The target is a DivIVA domain-containing protein from Streptosporangiaceae.

Target sequence: MRDRHLVDDVNEPASRYAFDVVMRGYDRHLVHDLLQRVEKTLTGTANELERITPDAIRMAKLKVAFRGYHRSQVDAALLDCVRRLEKA

Starting nanobody, numbered sequentially along the chain: QVQLVESGGGLVQPGGSLRLSCAASGSISNIIVVGWYRQAPGEQRESVASMWFDGATQYADSVKGRFTISRDNAKNTVALQMNSLKPEDTAVYYCHAKLYEDDVEVDYWGQGTQVTVSS

This is the structural model for those sequences.
Amino acid sequence: MRDRHLVDDVNEPASRYAFDVVMRGYDRHLVHDLLQRVEKTLTGTANELERITPDAIRMAKLKVAFRGYHRSQVDAALLDCVRRLEKA
Amino acid sequence: QVQLVESGGGLVQPGGSLRLSCAASGSISNIIVVGWYRQAPGEQRESVASMWFDGATQYADSVKGRFTISRDNAKNTVALQMNSLKPEDTAVYYCHAKLYEDDVEVDYWGQGTQVTVSS
Repeated sequence: MRDRHLVDDVNEPASRYAFDVVMRGYDRHLVHDLLQRVEKTLTGTANELERITPDAIRMAKLKVAFRGYHRSQVDAALLDCVRRLEKA
Repeated sequence: QVQLVESGGGLVQPGGSLRLSCAASGSISNIIVVGWYRQAPGEQRESVASMWFDGATQYADSVKGRFTISRDNAKNTVALQMNSLKPEDTAVYYCHAKLYEDDVEVDYWGQGTQVTVSS
């Protein structure tokens, strides 16, 4: 059994963060899913396996793709995510 | 197209151990998360354990300290070591993988393997 959904659903979480696509940036799918876990955790909609902590974000090892998100921009967004989670 | 096949289920006494394995048939790349879920008769499917793309693991509170998820690098398999089993762990256990293909995320589920913990 398989379920599918579009990865590029507009404005979530892309509406809070925007990244340039560059050569040798972070894998866009992994960044998108990581940010979704943050938002689900903040809104209380994450299941036990989706919840994410500030330390998990700090330790995350995103793959680099031939075309991916600008690494400095993603790093800044992830730091913001850590701060948001620590205030919650 | 990926197919997930679980193995290792069976009947075991309380306090015993079992090791479940999930083998993927087909090429697997672009993993977001792999894991295990379980469902007892008349109950909703519940989460058990996950391993994310970077190796980070998470466990349901009911199994922490007793269950360990691992990945076999050589065989492209995911395992669940279950120790100190209780009657409450009786369920069908399903392997799960969330992958991405192009711009689409896809969830794959195995057919399940029965685990029965009984005196």

All structures and binding effects described here are computed, not measured.

## Variant 1: D54N

D54N in CDR2 is predicted to impair binding severely. In the starting design, Asp54 lies against target Lys61 and hydrogen-bonds to its backbone. The variant cannot be placed reliably on the target, so its contacts are unknown. Losing a negative charge beside a lysine may contribute.

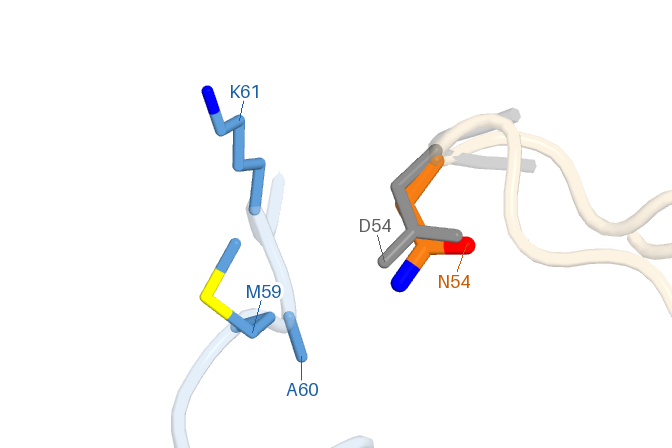
D54N overlaid on the earlier pose near target Met59, Ala60 and Lys61, with the old side chain gray, the new one orange and target residues blue. In every panel, a dashed line is a polar contact in that particular model; the discussion ignores those that don't recur across predictions.

## Variant 2: S50W, Q58G, V104W, E105F

With S50W, Q58G, V104W and E105F, predicted affinity decreases sharply. No dependable binding mode emerges. Originally, Ser50 and Gln58 touch target Leu49, Glu105 pairs backbones with target His5, and Val104 grazes the same strand. The aromatic replacements may crowd these sites, but their individual effects cannot be separated.

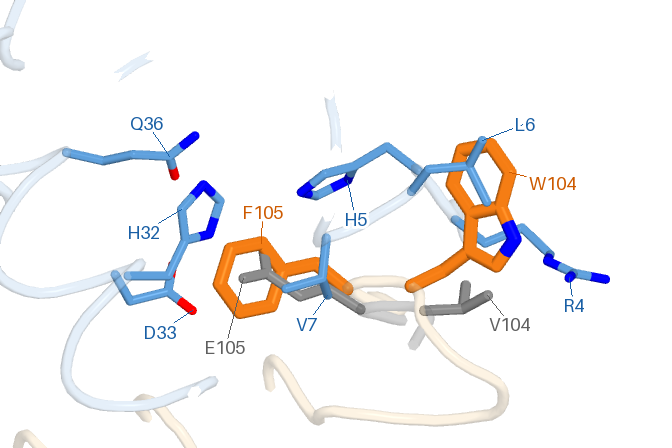
E105F and V104W overlaid on the earlier pose near target Arg4, His5, Leu6 and Val7.

## Variant 3: F53Y

The F53Y variant is a better predicted binder and becomes the current lead. Tyr53 keeps the phenylalanine's hydrophobic contacts with target Leu30 and Leu62. Nearby, binder Ile32 gains contact with target Leu30, and Trp52 trades a hydrogen bond to the target Leu49 backbone for one to target Asp33. The added hydroxyl has no evident partner, so the benefit may come from these adjustments.

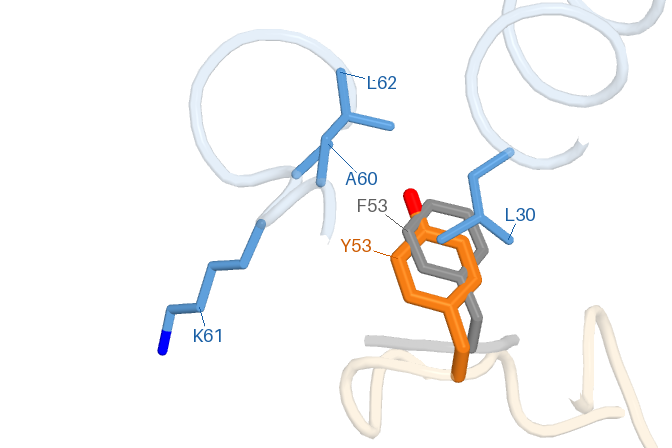
F53Y with target Leu30, Ala60, Lys61 and Leu62.

## Variant 4: D54N

D54N, now alongside Tyr53, is predicted to bind far worse than the current lead. Asp54 again starts against target Lys61, and the variant again has no reliable placement. Tyr53 alone does not make the asparagine tolerable.

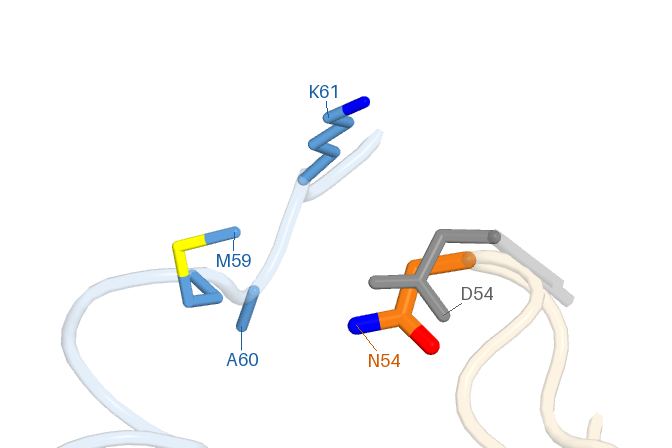
D54N overlaid on the earlier pose near target Met59, Ala60 and Lys61.

## Variant 5: N30D, I32V, D54N, Q58N

Together, N30D, I32V, D54N and Q58N are predicted to improve binding, and all are carried forward. Asn54 leaves target Lys61 and hydrogen-bonds to the backbone of target Met59 and Ala60. Val32 keeps the contacts with target Leu30 and Asp33, while position 30 of the binder still has no lasting partner. Asn58 retains target Leu49 and the bond to the target Arg51 backbone, but loses that to Glu48.

Binder Ser50 and Tyr53 also gain hydrogen bonds to the backbone of target Leu49 and Ala60, respectively, while Trp52 and Tyr100 each lose one. The shorter side chains may let CDR2 settle differently. No single mutation can be credited, but the effect of D54N evidently depends on its companions.

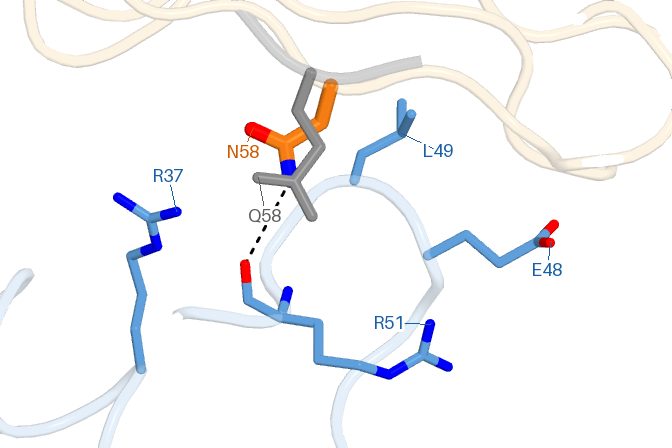
Q58N with target Arg37, Glu48, Leu49 and Arg51.

## Variant 6: Y53N, Y100E, E105Q, Y108F

Combining Y53N, Y100E, E105Q and Y108F gives a much poorer predicted binder. The nanobody adopts a different pose. Glu100 forms a salt bridge with target Arg71 in place of the tyrosine's contacts with Val7 and His29, and Gln105 moves from target His5 to Tyr26, Lys61 and Leu62. Asn53 and Phe108 have no persistent partners. Removing the rings at binder positions 53 and 100 plausibly destabilizes the original arrangement.

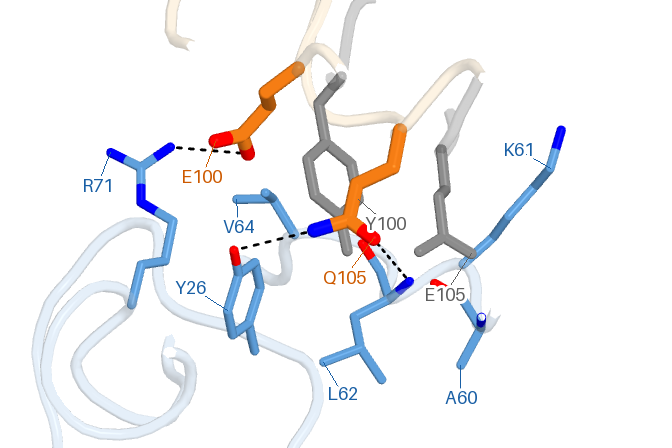
E105Q and Y100E, with the old binder overlaid on the new pose, near target Tyr26, Lys61, Leu62 and Arg71.

## Variant 7: D30G, V32I, Y53F, N58Q

Predicted binding is greatly reduced by D30G, V32I, Y53F and N58Q. The position of the nanobody becomes uncertain. These mutations restore the starting residues facing target Leu30, Leu49 and Leu62 while retaining Asn54. The result resembles variant 1, consistent with Asn54 needing suitable neighbors.

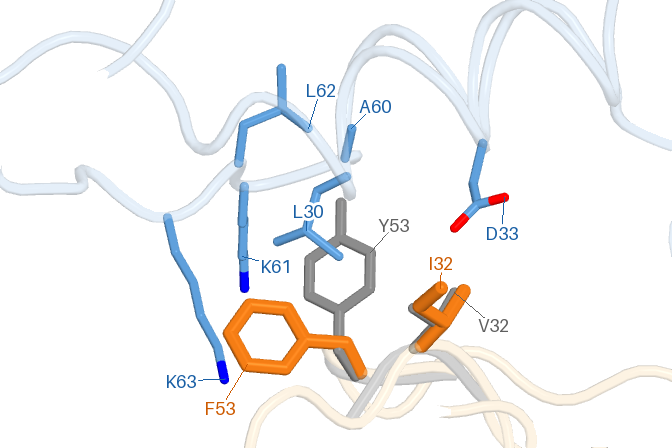
Y53F and V32I overlaid on the earlier pose near target Leu30, Asp33, Ala60 and Leu62.

## Variant 8: V32M, N58R, E101Q, D107N

The variant carrying V32M, N58R, E101Q and D107N is predicted to bind much worse. Arg58 still touches target Leu49, but loses the bond to the target Arg51 backbone and brings a positive charge near that arginine. Asn107 gives up the aspartate's hydrogen bonds to target Asp3 and His5. Met32 additionally reaches target His29, and Gln101, like the glutamate, has no stable contact. Charge repulsion and looser strand pairing are both plausible causes.

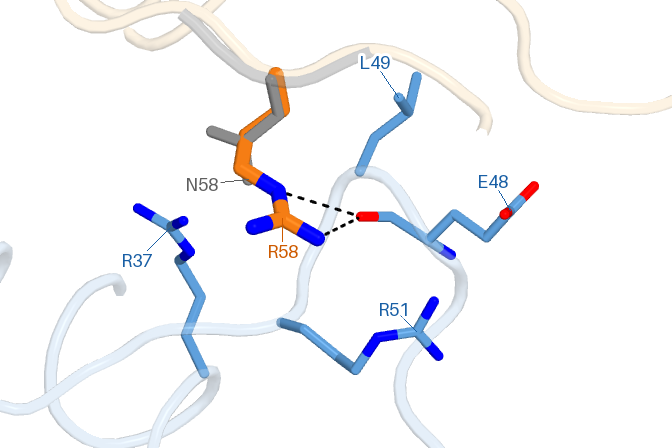
N58R with target Arg37, Glu48, Leu49 and Arg51.

## Variant 9: V32Y

V32Y in CDR1 causes a large decrease in predicted affinity. Val32 fits against the target helix at Leu30 and Asp33, whereas the tyrosine variant yields no trustworthy complex. The site probably accommodates a compact aliphatic side chain more readily than a ring.

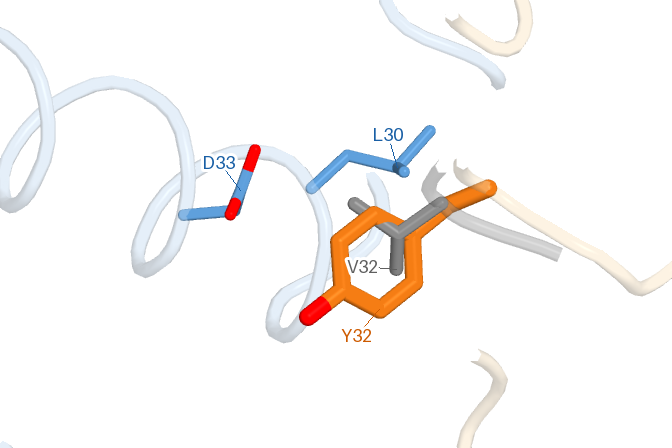
V32Y with target Leu30 and Asp33.

## Variant 10: Y108E

With Y108E in CDR3, predicted binding is improved, and this variant becomes the current lead. Tyr108 rests against target Arg2. Glu108 preserves that contact and adds a salt bridge, so charge complementarity is the likely source of the gain. Binder Glu105 also no longer sits near the like-charged target Asp33.

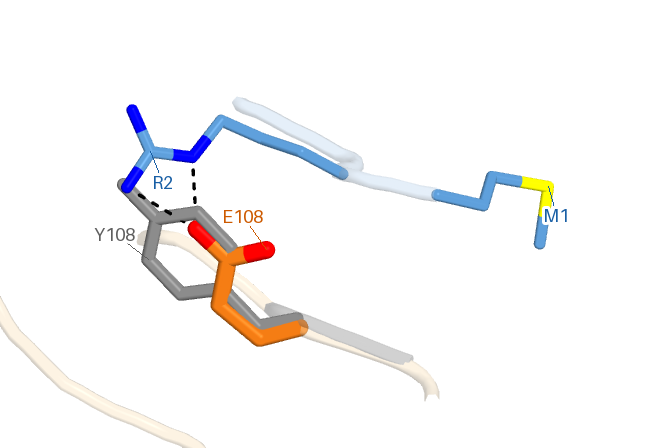
Y108E with target Met1 and Arg2.

## Variant 11: D30S, Y53F, N58K, E108Y

D30S, Y53F, N58K and E108Y together are predicted to impair binding heavily. No credible pose is obtained. The mutations reverse both individually favorable changes, removing the Tyr53 hydroxyl and the salt bridge to target Arg2. Lys58 would also put a positive charge near target Arg51.

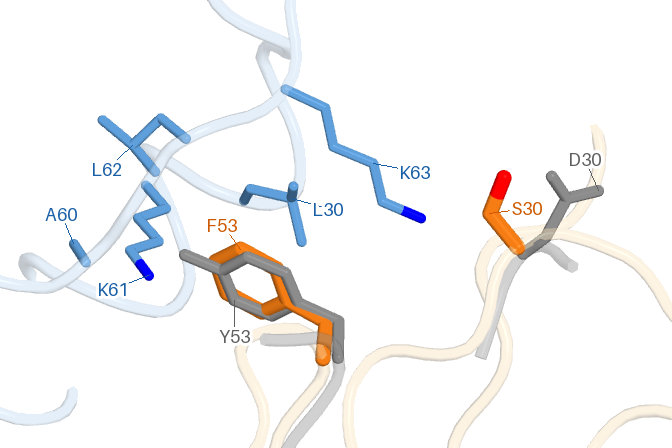
Y53F and D30S overlaid on the earlier pose near target Leu30, Ala60, Leu62 and Lys63.

## Variant 12: S29D

S29D in CDR1 leaves predicted binding essentially unchanged and is not retained. Ser29 only brushes target Lys63. Asp29 hydrogen-bonds to that lysine through its own backbone but forms no salt bridge, suggesting that the added charge contributes little.

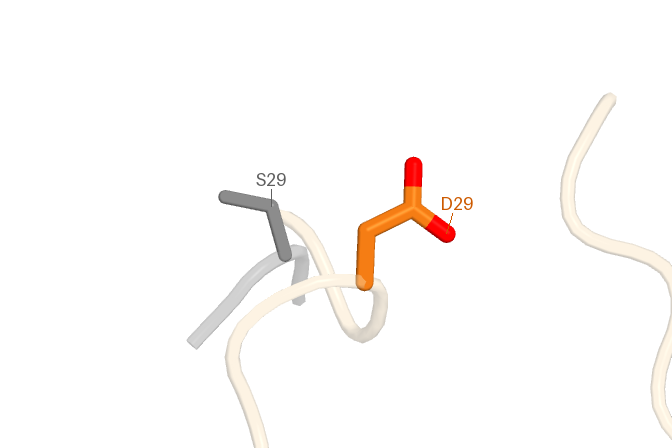
S29D, with no target residue close enough to be drawn.

## Variant 13: V34M

For V34M, predicted affinity stays about the same, and the lead keeps Val34. Neither side chain engages the target consistently. A new hydrogen bond between binder Tyr37 and target Asn47 brings no evident benefit.

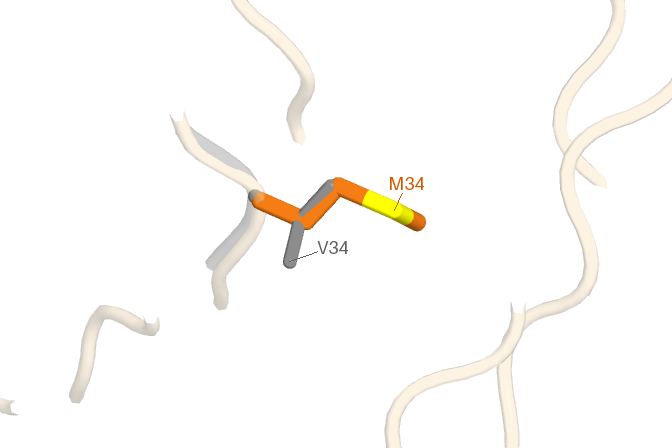
V34M, with no target residue near enough to be shown.

## Variant 14: D102S

The D102S variant is predicted to bind about as well as the current lead, which remains in place. Both residues hydrogen-bond to target His29 through the binder backbone, which probably explains why the side chain matters little.

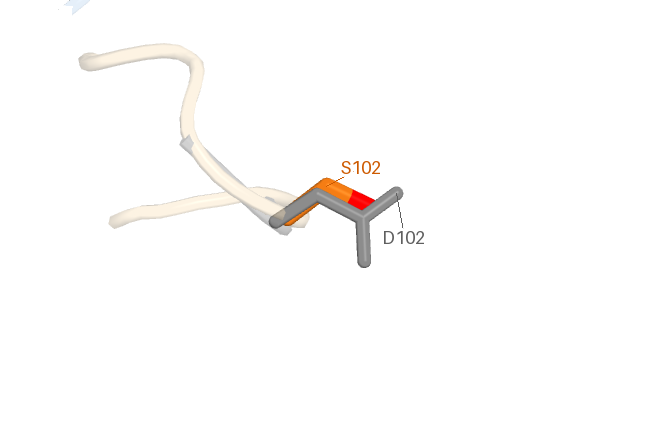
D102S, with no target residue within drawing range.

## Variant 15: Y100V

Y100V produces a far poorer predicted binder. Tyr100 spans target Val7 and His29, whereas Val100 reaches only His29. Binder Asp102 loses its bond to that histidine, and Glu105 and Asp107 approach the like-charged target Asp33 and Asp3, respectively. The tyrosine appears to brace CDR3 between the target's N-terminal segment and its helix.

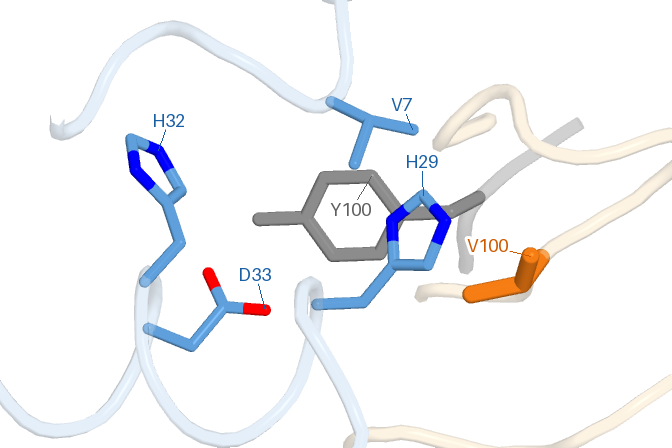
Y100V with target Val7, His29, His32 and Asp33.

## Variant 16: Y100L

Predicted affinity also falls steeply with Y100L. The complex is too uncertain to assign contacts. Leucine is larger than valine yet does not substitute for tyrosine either, suggesting that the site between target Val7 and His29 needs the ring's reach or flat shape.

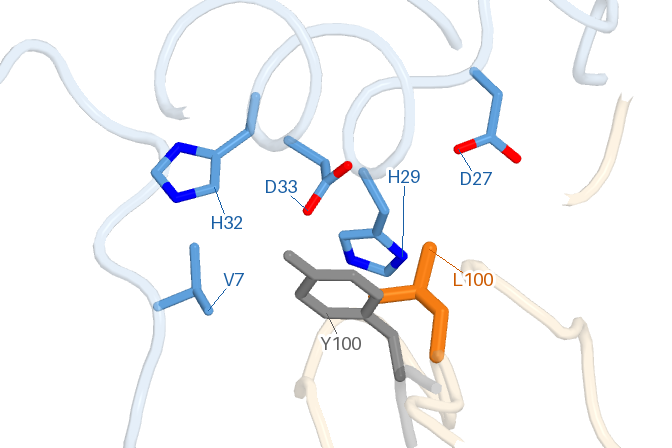
Y100L overlaid on the earlier pose near target Val7, Asp27 and His29.

## Variant 17: V32I, N58E, D103S, E108S

With V32I, N58E, D103S and E108S, the nanobody is predicted to bind far worse. It has no well-defined placement. The serines remove the charges behind the salt bridges from Asp103 to target Arg28 and from Glu108 to target Arg2. Glu58 would also add negative charge near target Glu48. Any of these changes could contribute.

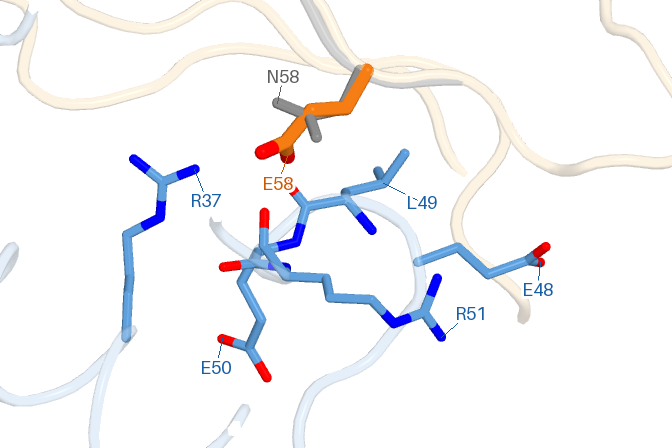
N58E overlaid on the earlier pose near target Glu48, Leu49, Glu50 and Arg51.

## Variant 18: S50T

S50T in CDR2 is predicted to impair binding strongly. Thr50 still touches target Leu49 but loses the serine's hydrogen bond to its backbone, and binder Tyr37 loses contact with the same leucine. The extra methyl group probably disturbs a close fit.

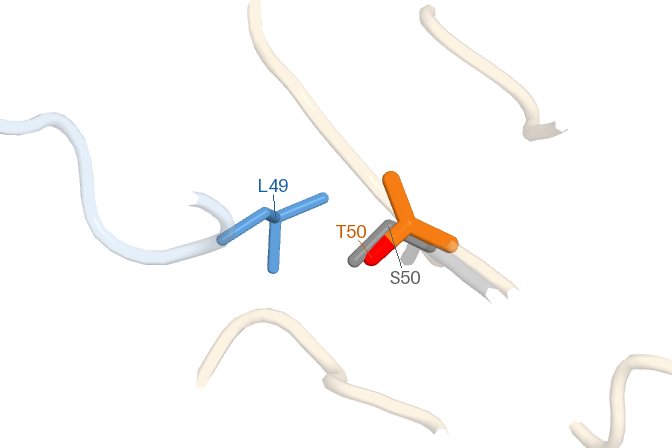
S50T with target Leu49.

## Final design

Variant 10 is the best design overall and a far better predicted binder than the starting nanobody, with a confidently modelled interface. It carries N30D, I32V, F53Y, D54N, Q58N and Y108E.

Final sequence: QVQLVESGGGLVQPGGSLRLSCAASGSISDIVVVGWYRQAPGEQRESVASMWYNGATNYADSVKGRFTISRDNAKNTVALQMNSLKPEDTAVYYCHAKLYEDDVEVDEWGQGTQVTVSS

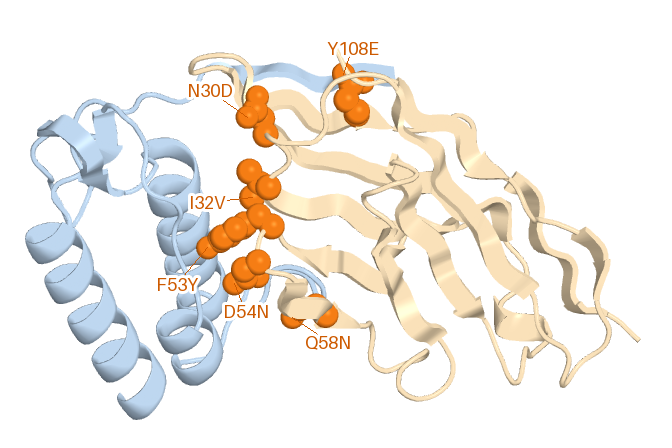
The final complex, with the target pale blue, the binder pale orange and side chains that differ from the start as orange spheres.

## What the predictions favor

Along the target's N-terminal segment, the predictions favor backbone pairing from binder residues 103, 105, 107 and 109, with acidic side chains facing the arginines. Glu108 against target Arg2 is the best-supported example. Binder Glu101 also forms salt bridges with target Arg2 and Arg4, Asp103 with Arg28, and Lys98 with Asp33.

Around the target helix, they favor Tyr100 against Val7 and His29, Tyr53 against Leu30 and Leu62, and a compact Val32 against Leu30 and Asp33. Binder Trp52 covers target Arg37 and Glu50. At the target loops, small polar side chains are preferred for bonding to the backbone: Ser50 at Leu49, Asn58 at Arg51, and Asn54 at Met59 and Ala60, the last only with suitable neighbors. Binder positions 29, 34 and 102 tolerate the substitutions tested without predicted gain.

The predictions argue against added bulk at binder position 50, a ring at 32, aliphatic replacements for Tyr100, and D54N alone. Charged residues at 58 also appear unfavorable, although they occur only alongside other mutations.